# Variants of a helical minibinder against a MarR-type protein

A loop methionine, flanked by a glycine and a glutamine, stands out in an otherwise helical site on the target, an HTH marR-type domain-containing protein from Actinomycetes. Mutants of an 89-residue minibinder against this site were each built on the running best and compared with it. All structures and binding effects were computed predictions, and none was measured.

Target sequence: MTGETERREAAEQLALTLVGAGMQRMGARAIAAFLFSEEESLTAGDLAQELGVSAGSVSGAIKMVAQMGLIERIYVAGSRREHFRMRDNAWTTLYSRQHSVVTDVLDAVEKGVGAVGPGRAHDRLEYMRDFYTFLINEAPMLVERFEQQRRGEPRS

Starting binder sequence: HETQLQRARRLLAALFRKFWNEKARESDRVQRAIDALTEELEALEAAGDPANEDRMADLRAQIDALNIRMGDIQTRMFFYHNMIKFLTQ

A model of the two together, with the target as the first chain:
């Protein structure tokens, strides 16, 4: 099996895993194509060729995946076409955009704590509140620490 | 015999499953809207009538907005899935 064939099979396996997580199929295939590409950037035409579909079919997936924070548009000198690439900080950007979901969960849990009297339900809800409060407080520091370790600039 | 911790994890996973299912239904509705607008846009493009330029631009803008909304839906669904997986391991 050639290296190119092995790479395409790995990309398809990743896409299937993302679809299993609930991701829209074309978006999942686009993410995998960007992750496994050796090119600095891809156009919609490049992506469509890689996936064996029309350029129109991938345009929506590109907008969706960009909104998730995973890819960005870039300028390429000498090209009239839009170019896209995986963001250097793609996964930490996605993680940060999920922060509002955590605060929504915490708000719902705090209302639940206020609505029940003492007992097992109250204790479970307090544990959940404490866990999400911890996540909210630690998440920005965790992302900052990861990015600094990646740049080789430790922070104590 | 289920510990108190195991019960709490199971109930929380069920809550995230409910959130995931709600967003999956929204995802389906948004995709159907995208498909319908895309079908109209493709028909107008095939007709090639310049009188339809404003309608086609409006359709493209609506499709773009819905794909952006799908990105937000996918961000939430991905989070819920990961939480369910974490809580049920």
């Amino acid at each position: 099996m050639t290296g190119e064939t092995e790479r395409r099979e790995a990309a398809e396996q990743l896409a299937l895993t993302l679809v299993g997580a609930g991701m829209q199929r074309m978006g999942a295939r686009a993410i995998a194509a960007f992750l496994f590409s050796e090119e600095e950037s891809l156009t919609a035409g490049d992506l469509a060729q890689e996936l064996g579909v029309s350029a129109g079919s991938v345009s929506g997936a590109i907008k969706m995946v960009a909104q998730m924070g995973l890819i960005e548009r870039i300028y390429v000198a000498g090209s009239r076409r839009e170019h896209f690439r995986m963001r250097d900080n793609a996964w930490t950007t996605l993680y940060s955009r999920q922060h509002s979901v955590v605060t929504d969960v915490l708000d719902a849990v705090e209302k639940g704590v206020g609505a029940v009297g003492p007992g097992r339900a109250h204790d479970r809800l307090e544990y959940m509140r404490d866990f999400y409060t911890f996540l909210i407080n630690e998440a920005p520091m965790l992302v900052e620490r990861f990015e600094q370790q990646r740049r080789g600039e430790p922070r104590s | 015999h289920e510990t108190q911790l195991q019960r709490a994890r199971r109930l929380l996973a069920a809550l995230f499953r409910k959130f995931w299912n709600e967003k999956a239904r929204e995802s389906d509705r948004v995709q159907r809207a995208i498909d319908a607008l895309t079908e109209e846009l493709e028909a107008l493009e095939a007709a090639g009538d310049p009188a339809n330029e404003d309608r086609m631009a409006d359709l493209r803008a609506q499709i773009d907005a819905l794909n952006i909304r799908m990105g937000d839906i996918q961000t939430r669904m991905f989070f819920y899935h990961n939480m369910i997986k974490f809580l049920t391991q």

## 1. R76->L

Predicted binding strength for the R76->L mutant was about level with the starting design, which was retained. On binder helix 2, arginine had packed against target V101 and paired with target D104. Leucine kept only the packing, suggesting that the salt bridge was dispensable.

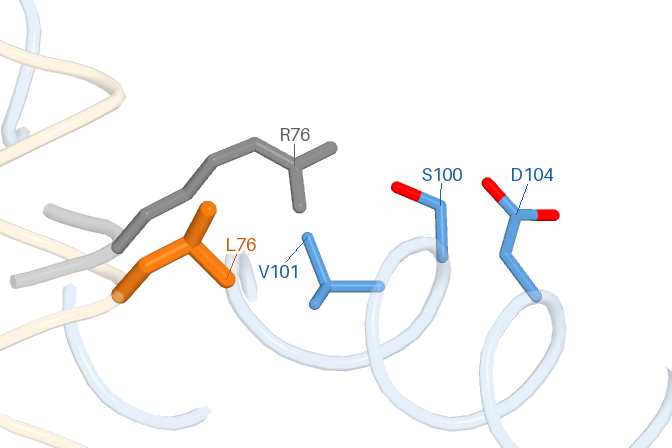
R76->L, with the old side chain in gray, the new one in orange and target S100, V101 and D104 in blue. Throughout, dashed lines are the polar contacts of just the one model drawn; the text counts only contacts that most of the models share.

## 2. Q74->L + M83->V

Carrying Q74->L + M83->V, both on helix 2, the binder was predicted to attach less firmly. Leucine still touched target M23, M64 and M68 but could not replace glutamine's hydrogen bond to the target Q24 backbone. The shorter valine only grazed target F131 and Y132, whereas methionine had rested against Y132. Either loss could have been responsible.

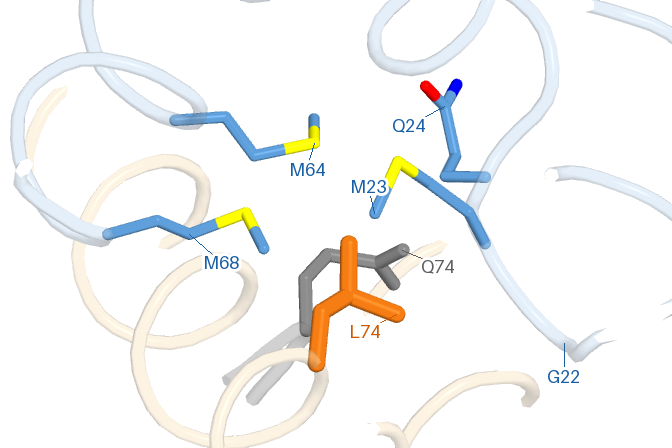
Q74->L beside target M23, Q24, M64 and M68.

## 3. F19->L

F19->L in binder helix 1 was expected to leave affinity essentially intact. Phenylalanine had only brushed target V105, and leucine made no stable contact, so there was probably little to lose.

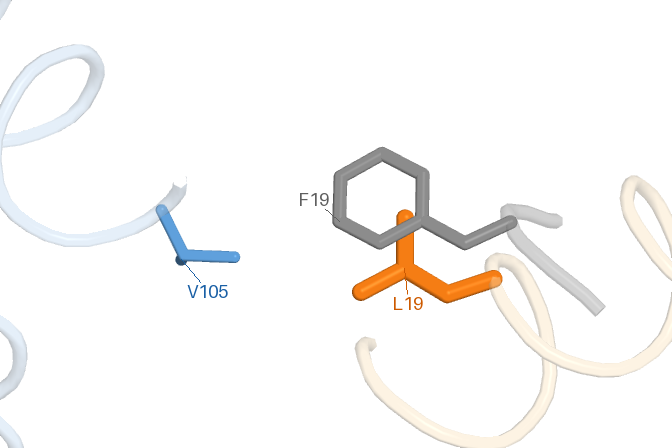
F19->L beside target V105.

## 4. A8->F + I68->N

Computed binding strength for A8->F + I68->N was far lower than for the running best. Binder A8 on helix 1 had lightly touched target R124, and I68 on helix 2 had packed against target Q67. The mutant could not be placed reliably on the target, so neither the added bulk nor the added polarity could be singled out.

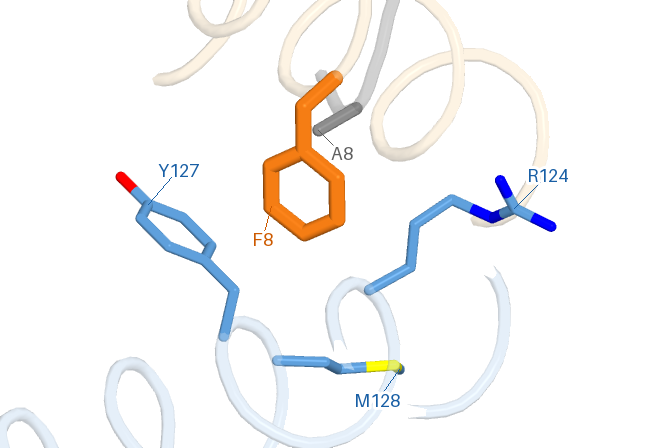
A8->F with target R124, Y127 and M128.

## 5. Q74->S

With Q74->S, the binder was predicted to hold the target more firmly, and this mutant became the running best. Serine stayed against target M23 and M68 while giving up glutamine's contacts with M64 and Q24, including the hydrogen bond. A small side chain may have fitted more easily beside the target loop.

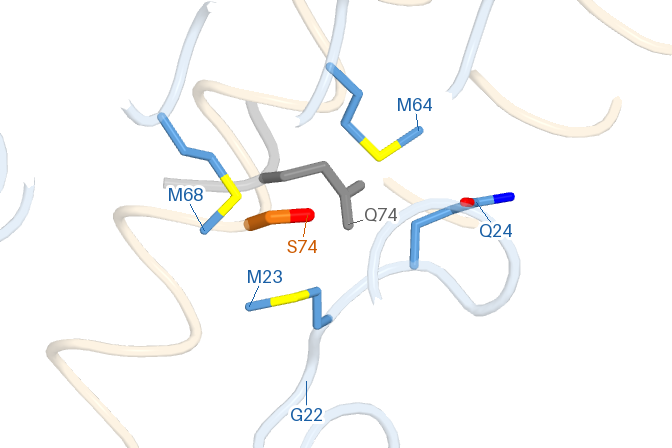
Q74->S among target M23, Q24, M64 and M68.

## 6. F19->L

F19->L, now in the binder containing S74, was expected to have little effect on affinity. Here phenylalanine did pack against target V105, and leucine lost that contact, which apparently contributed little.

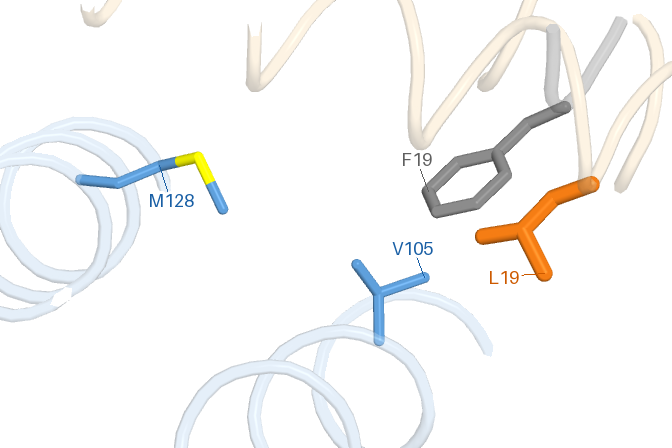
F19->L with target V105 and M128.

## 7. R76->K + M77->R

Modelled binding strength for R76->K + M77->R was higher than for the running best, and both helix 2 mutations were carried forward. Lysine remained against target V101 without the salt bridge to D104, while arginine lay against target G22 as methionine had. Binder F78 lost its contact with target L18. These contacts did not explain the gain or show which mutation supplied it.

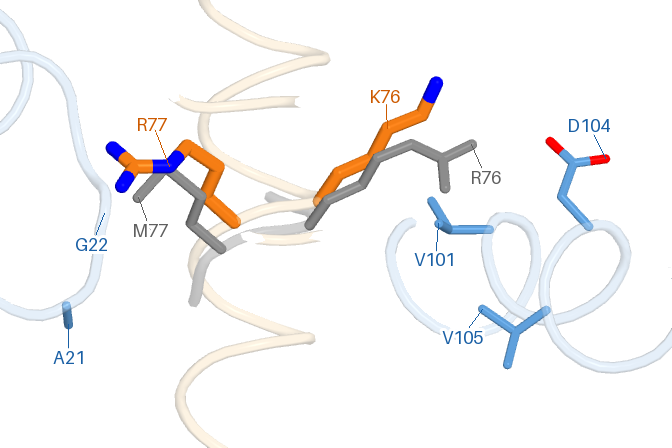
R76->K + M77->R with target G22, V101 and D104.

## 8. R7->E

Carrying R7->E on helix 1, the binder was predicted to attach about as firmly as before. The mutation removed a positive charge near target R124, but glutamate formed no lasting contact. Any repulsion between the two arginines was probably mild.

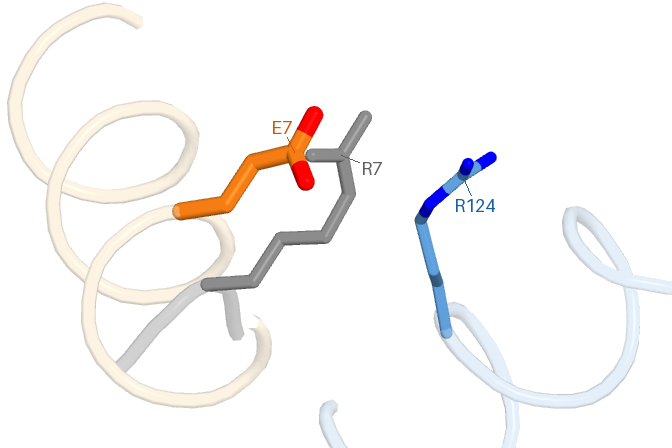
R7->E beside target R124.

## 9. L5->R + M70->Q

L5->R + M70->Q was expected to leave affinity roughly unchanged. On helix 1, arginine lost leucine's marginal contact with target Y127. On helix 2, glutamine kept methionine's contact with target M64 but not with Q24. Binder R77 gained a hydrogen bond to the target G22 backbone and binder A8 left target Y127, so gains and losses may have cancelled.

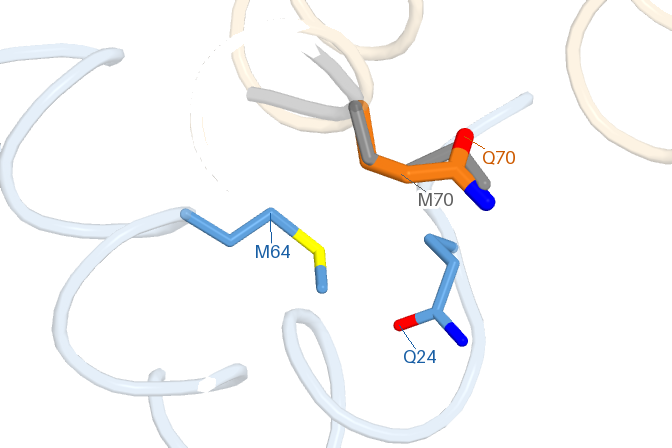
M70->Q with target Q24 and M64.

## 10. T75->M

Predicted binding strength for T75->M was similar to that of the running best. Both side chains packed from helix 2 against target L94, R97 and Q98. The hydrogen bond to Q98 came from the binder backbone, which may explain the tolerance. Binder R77 gained a hydrogen bond to the target G22 backbone, while binder W20 lost target A21 and G22.

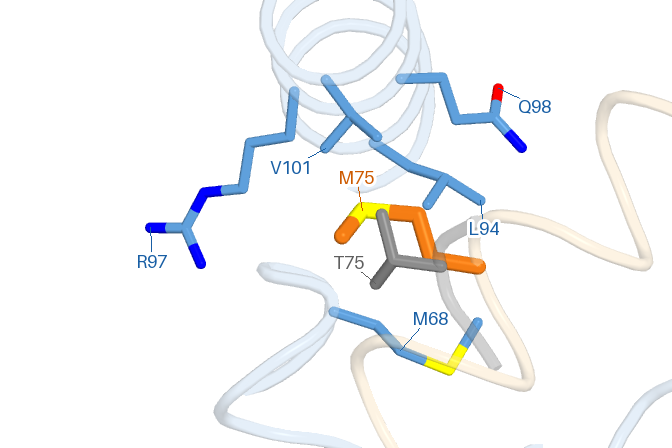
T75->M with target L94, R97 and Q98.

## 11. S74->D

With S74->D, the binder was predicted to attach far less firmly. In the running best, serine now formed a hydrogen bond to the target Q24 backbone and touched M68. Aspartate kept both and added packing against target M23 and Q24. The likely cost was burying a negative charge between two methionines, away from water.

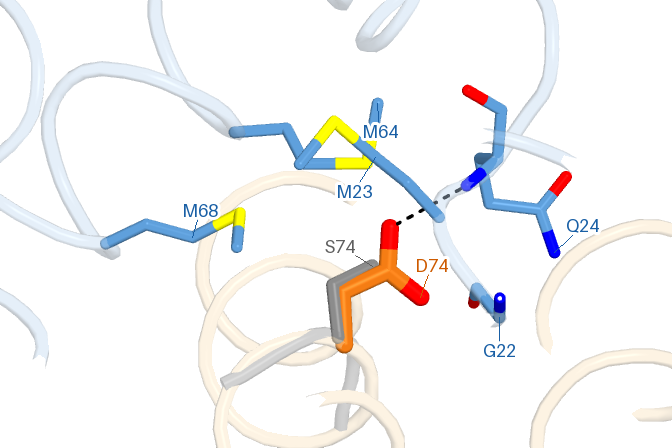
S74->D among target M23, Q24 and M68.

## 12. F79->Y

F79->Y in binder helix 2 was expected to preserve affinity. Tyrosine retained the ring's packing against target Q98 and V102 and also reached V101, with no evident benefit from the extra hydroxyl or contact.

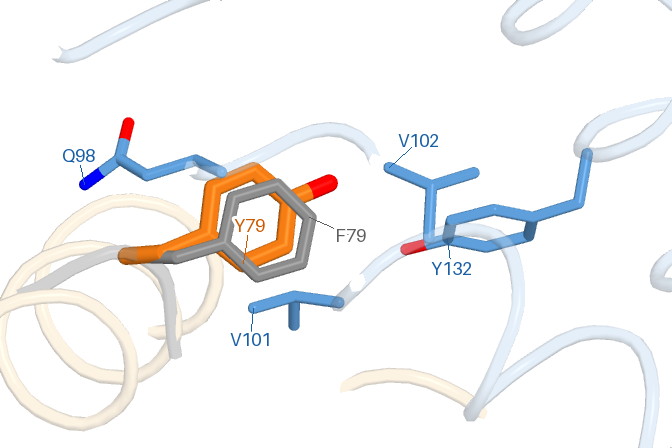
F79->Y with target Q98, V101 and V102.

## 13. Q4->R + F86->L

Computed binding strength for Q4->R + F86->L was on a par with the running best. On helix 1, arginine lost glutamine's packing against target Y127, while position 86 on helix 2 had no stable contact before or after. New contacts from binder L12 to target Y127 and binder F79 to target Y132 may have compensated.

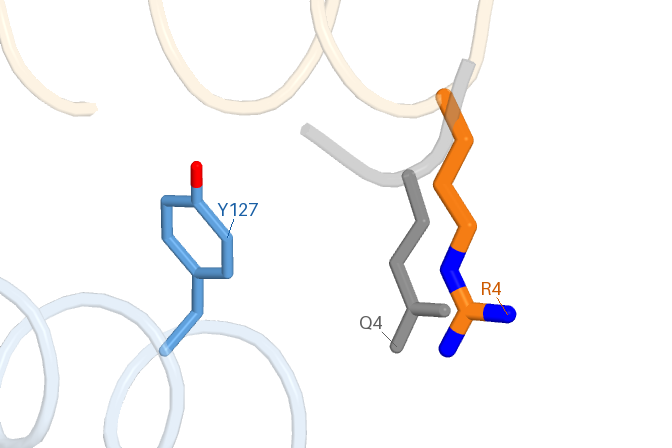
Q4->R beside target Y127.

## 14. F79->G

Carrying F79->G, the binder was predicted to attach more firmly, and it became the running best. The ring had packed against target Q98 and V102, whereas glycine only skimmed Q98 and V101. Elsewhere, binder L15 gained packing against target A108, binder F19 met target D104, and binder Y80 formed a hydrogen bond to D104. Although glycine usually destabilizes helices, removing the ring may have let both binder helices settle against the target.

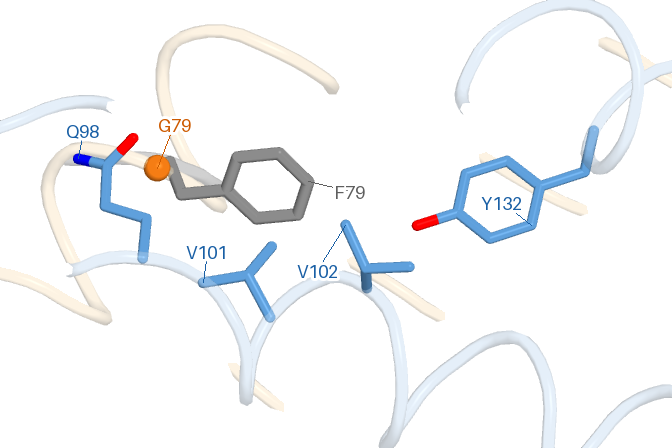
F79->G with target Q98, V101 and V102.

## 15. S74->Y

S74->Y in the binder was expected to lower affinity greatly. Tyrosine spread across target G22, M23, Q24, M64 and M68 but lost serine's hydrogen bond to the Q24 backbone. Binder Q4 left target Y127, and binder L5 and R9 left target F131. The ring probably did not fit without shifting the binder.

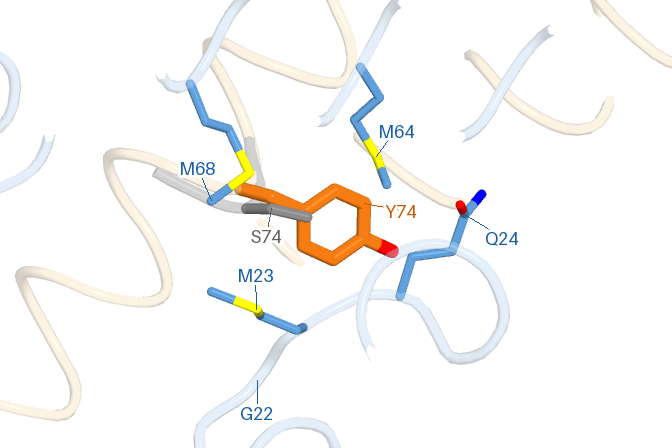
S74->Y among target G22, M23, Q24, M64 and M68.

## 16. R9->W

Modelled binding strength for R9->W was lower than for the running best. Tryptophan packed against target F131 as arginine had, but its helix 1 neighbours L5, R7 and A8 lost packing against target F131, R124 and M128, respectively. The rigid indole may have displaced this end of the helix, outweighing a new salt bridge from binder K76 to target D104.

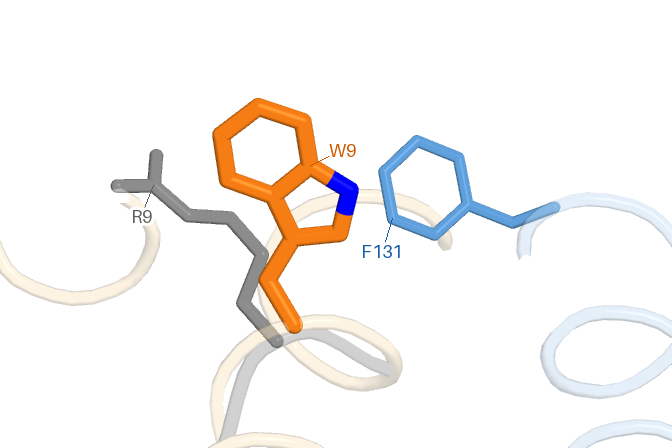
R9->W beside target F131.

## 17. L5->R

With L5->R alone, the binder was predicted to hold less firmly. Leucine had packed against target Y127 and F131, whereas arginine reached only Y127, and binder Q4, A8 and R9 also lost contacts. The same mutation may have been tolerated in mutant 9 because leucine was then scarcely engaged.

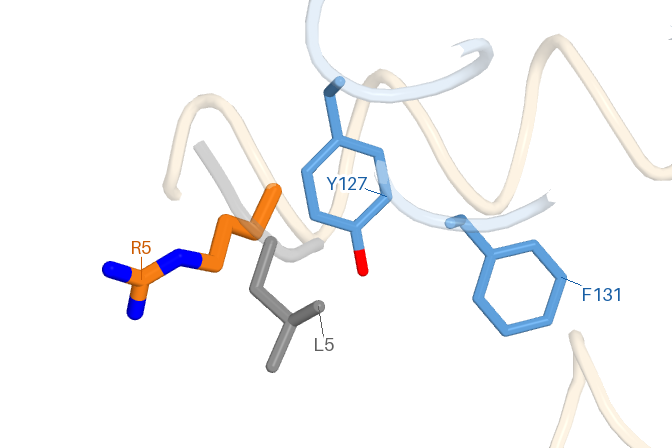
L5->R with target Y127 and F131.

## 18. R77->M

R77->M, restoring the binder's starting residue, was expected to lower affinity. Both side chains lay against target G22, but binder A8 and L15 lost target M128 and A108, respectively, and the binder T75 backbone lost its hydrogen bond to target Q98. This single reversion supported a contribution from R77 itself, perhaps through how the binder was seated.

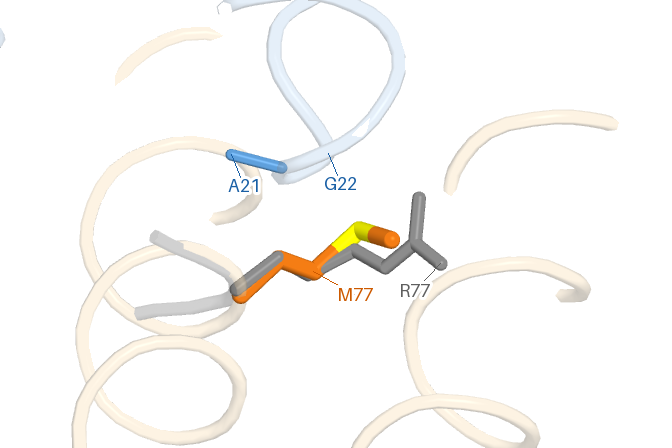
R77->M beside target A21 and G22.

## The final design and what the predictions favored

The best design overall was mutant 14, which carried Q74->S + R76->K + M77->R + F79->G and was predicted to bind far more strongly than the start.

Final binder sequence: HETQLQRARRLLAALFRKFWNEKARESDRVQRAIDALTEELEALEAAGDPANEDRMADLRAQIDALNIRMGDISTKRFGYHNMIKFLTQ

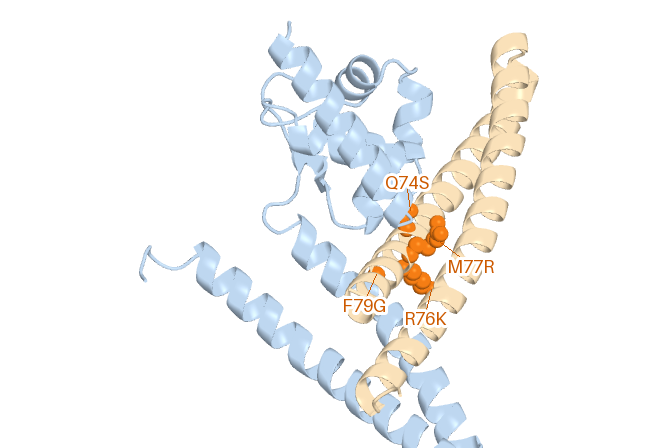
The final complex, with the target in pale blue, the binder in pale orange and side chains that differ from the start as orange spheres.

The predictions favored a largely hydrophobic face on binder helix 1. L5, A8, L11 and L12 covered the target patch of Y127, M128, F131 and Y132, while binder L15, F16 and F19 gathered around target V105. On binder helix 2, F78 met target A21, M23 and L94, and D64, D72 and Y80 made polar contacts with target K63, Q67 and D104, respectively. Most of these positions were never varied.

Among the binder positions that were, the predictions favored a small, uncharged serine at 74, arginine over methionine at 77, and glycine over an aromatic ring at 79. Positions 7, 19, 75 and 76 tolerated the replacements tried. The changes to avoid were negative charge or aromatic bulk at 74 above all, along with A8->F + I68->N as a pair, and then tryptophan at 9 and arginine in place of a well-packed L5.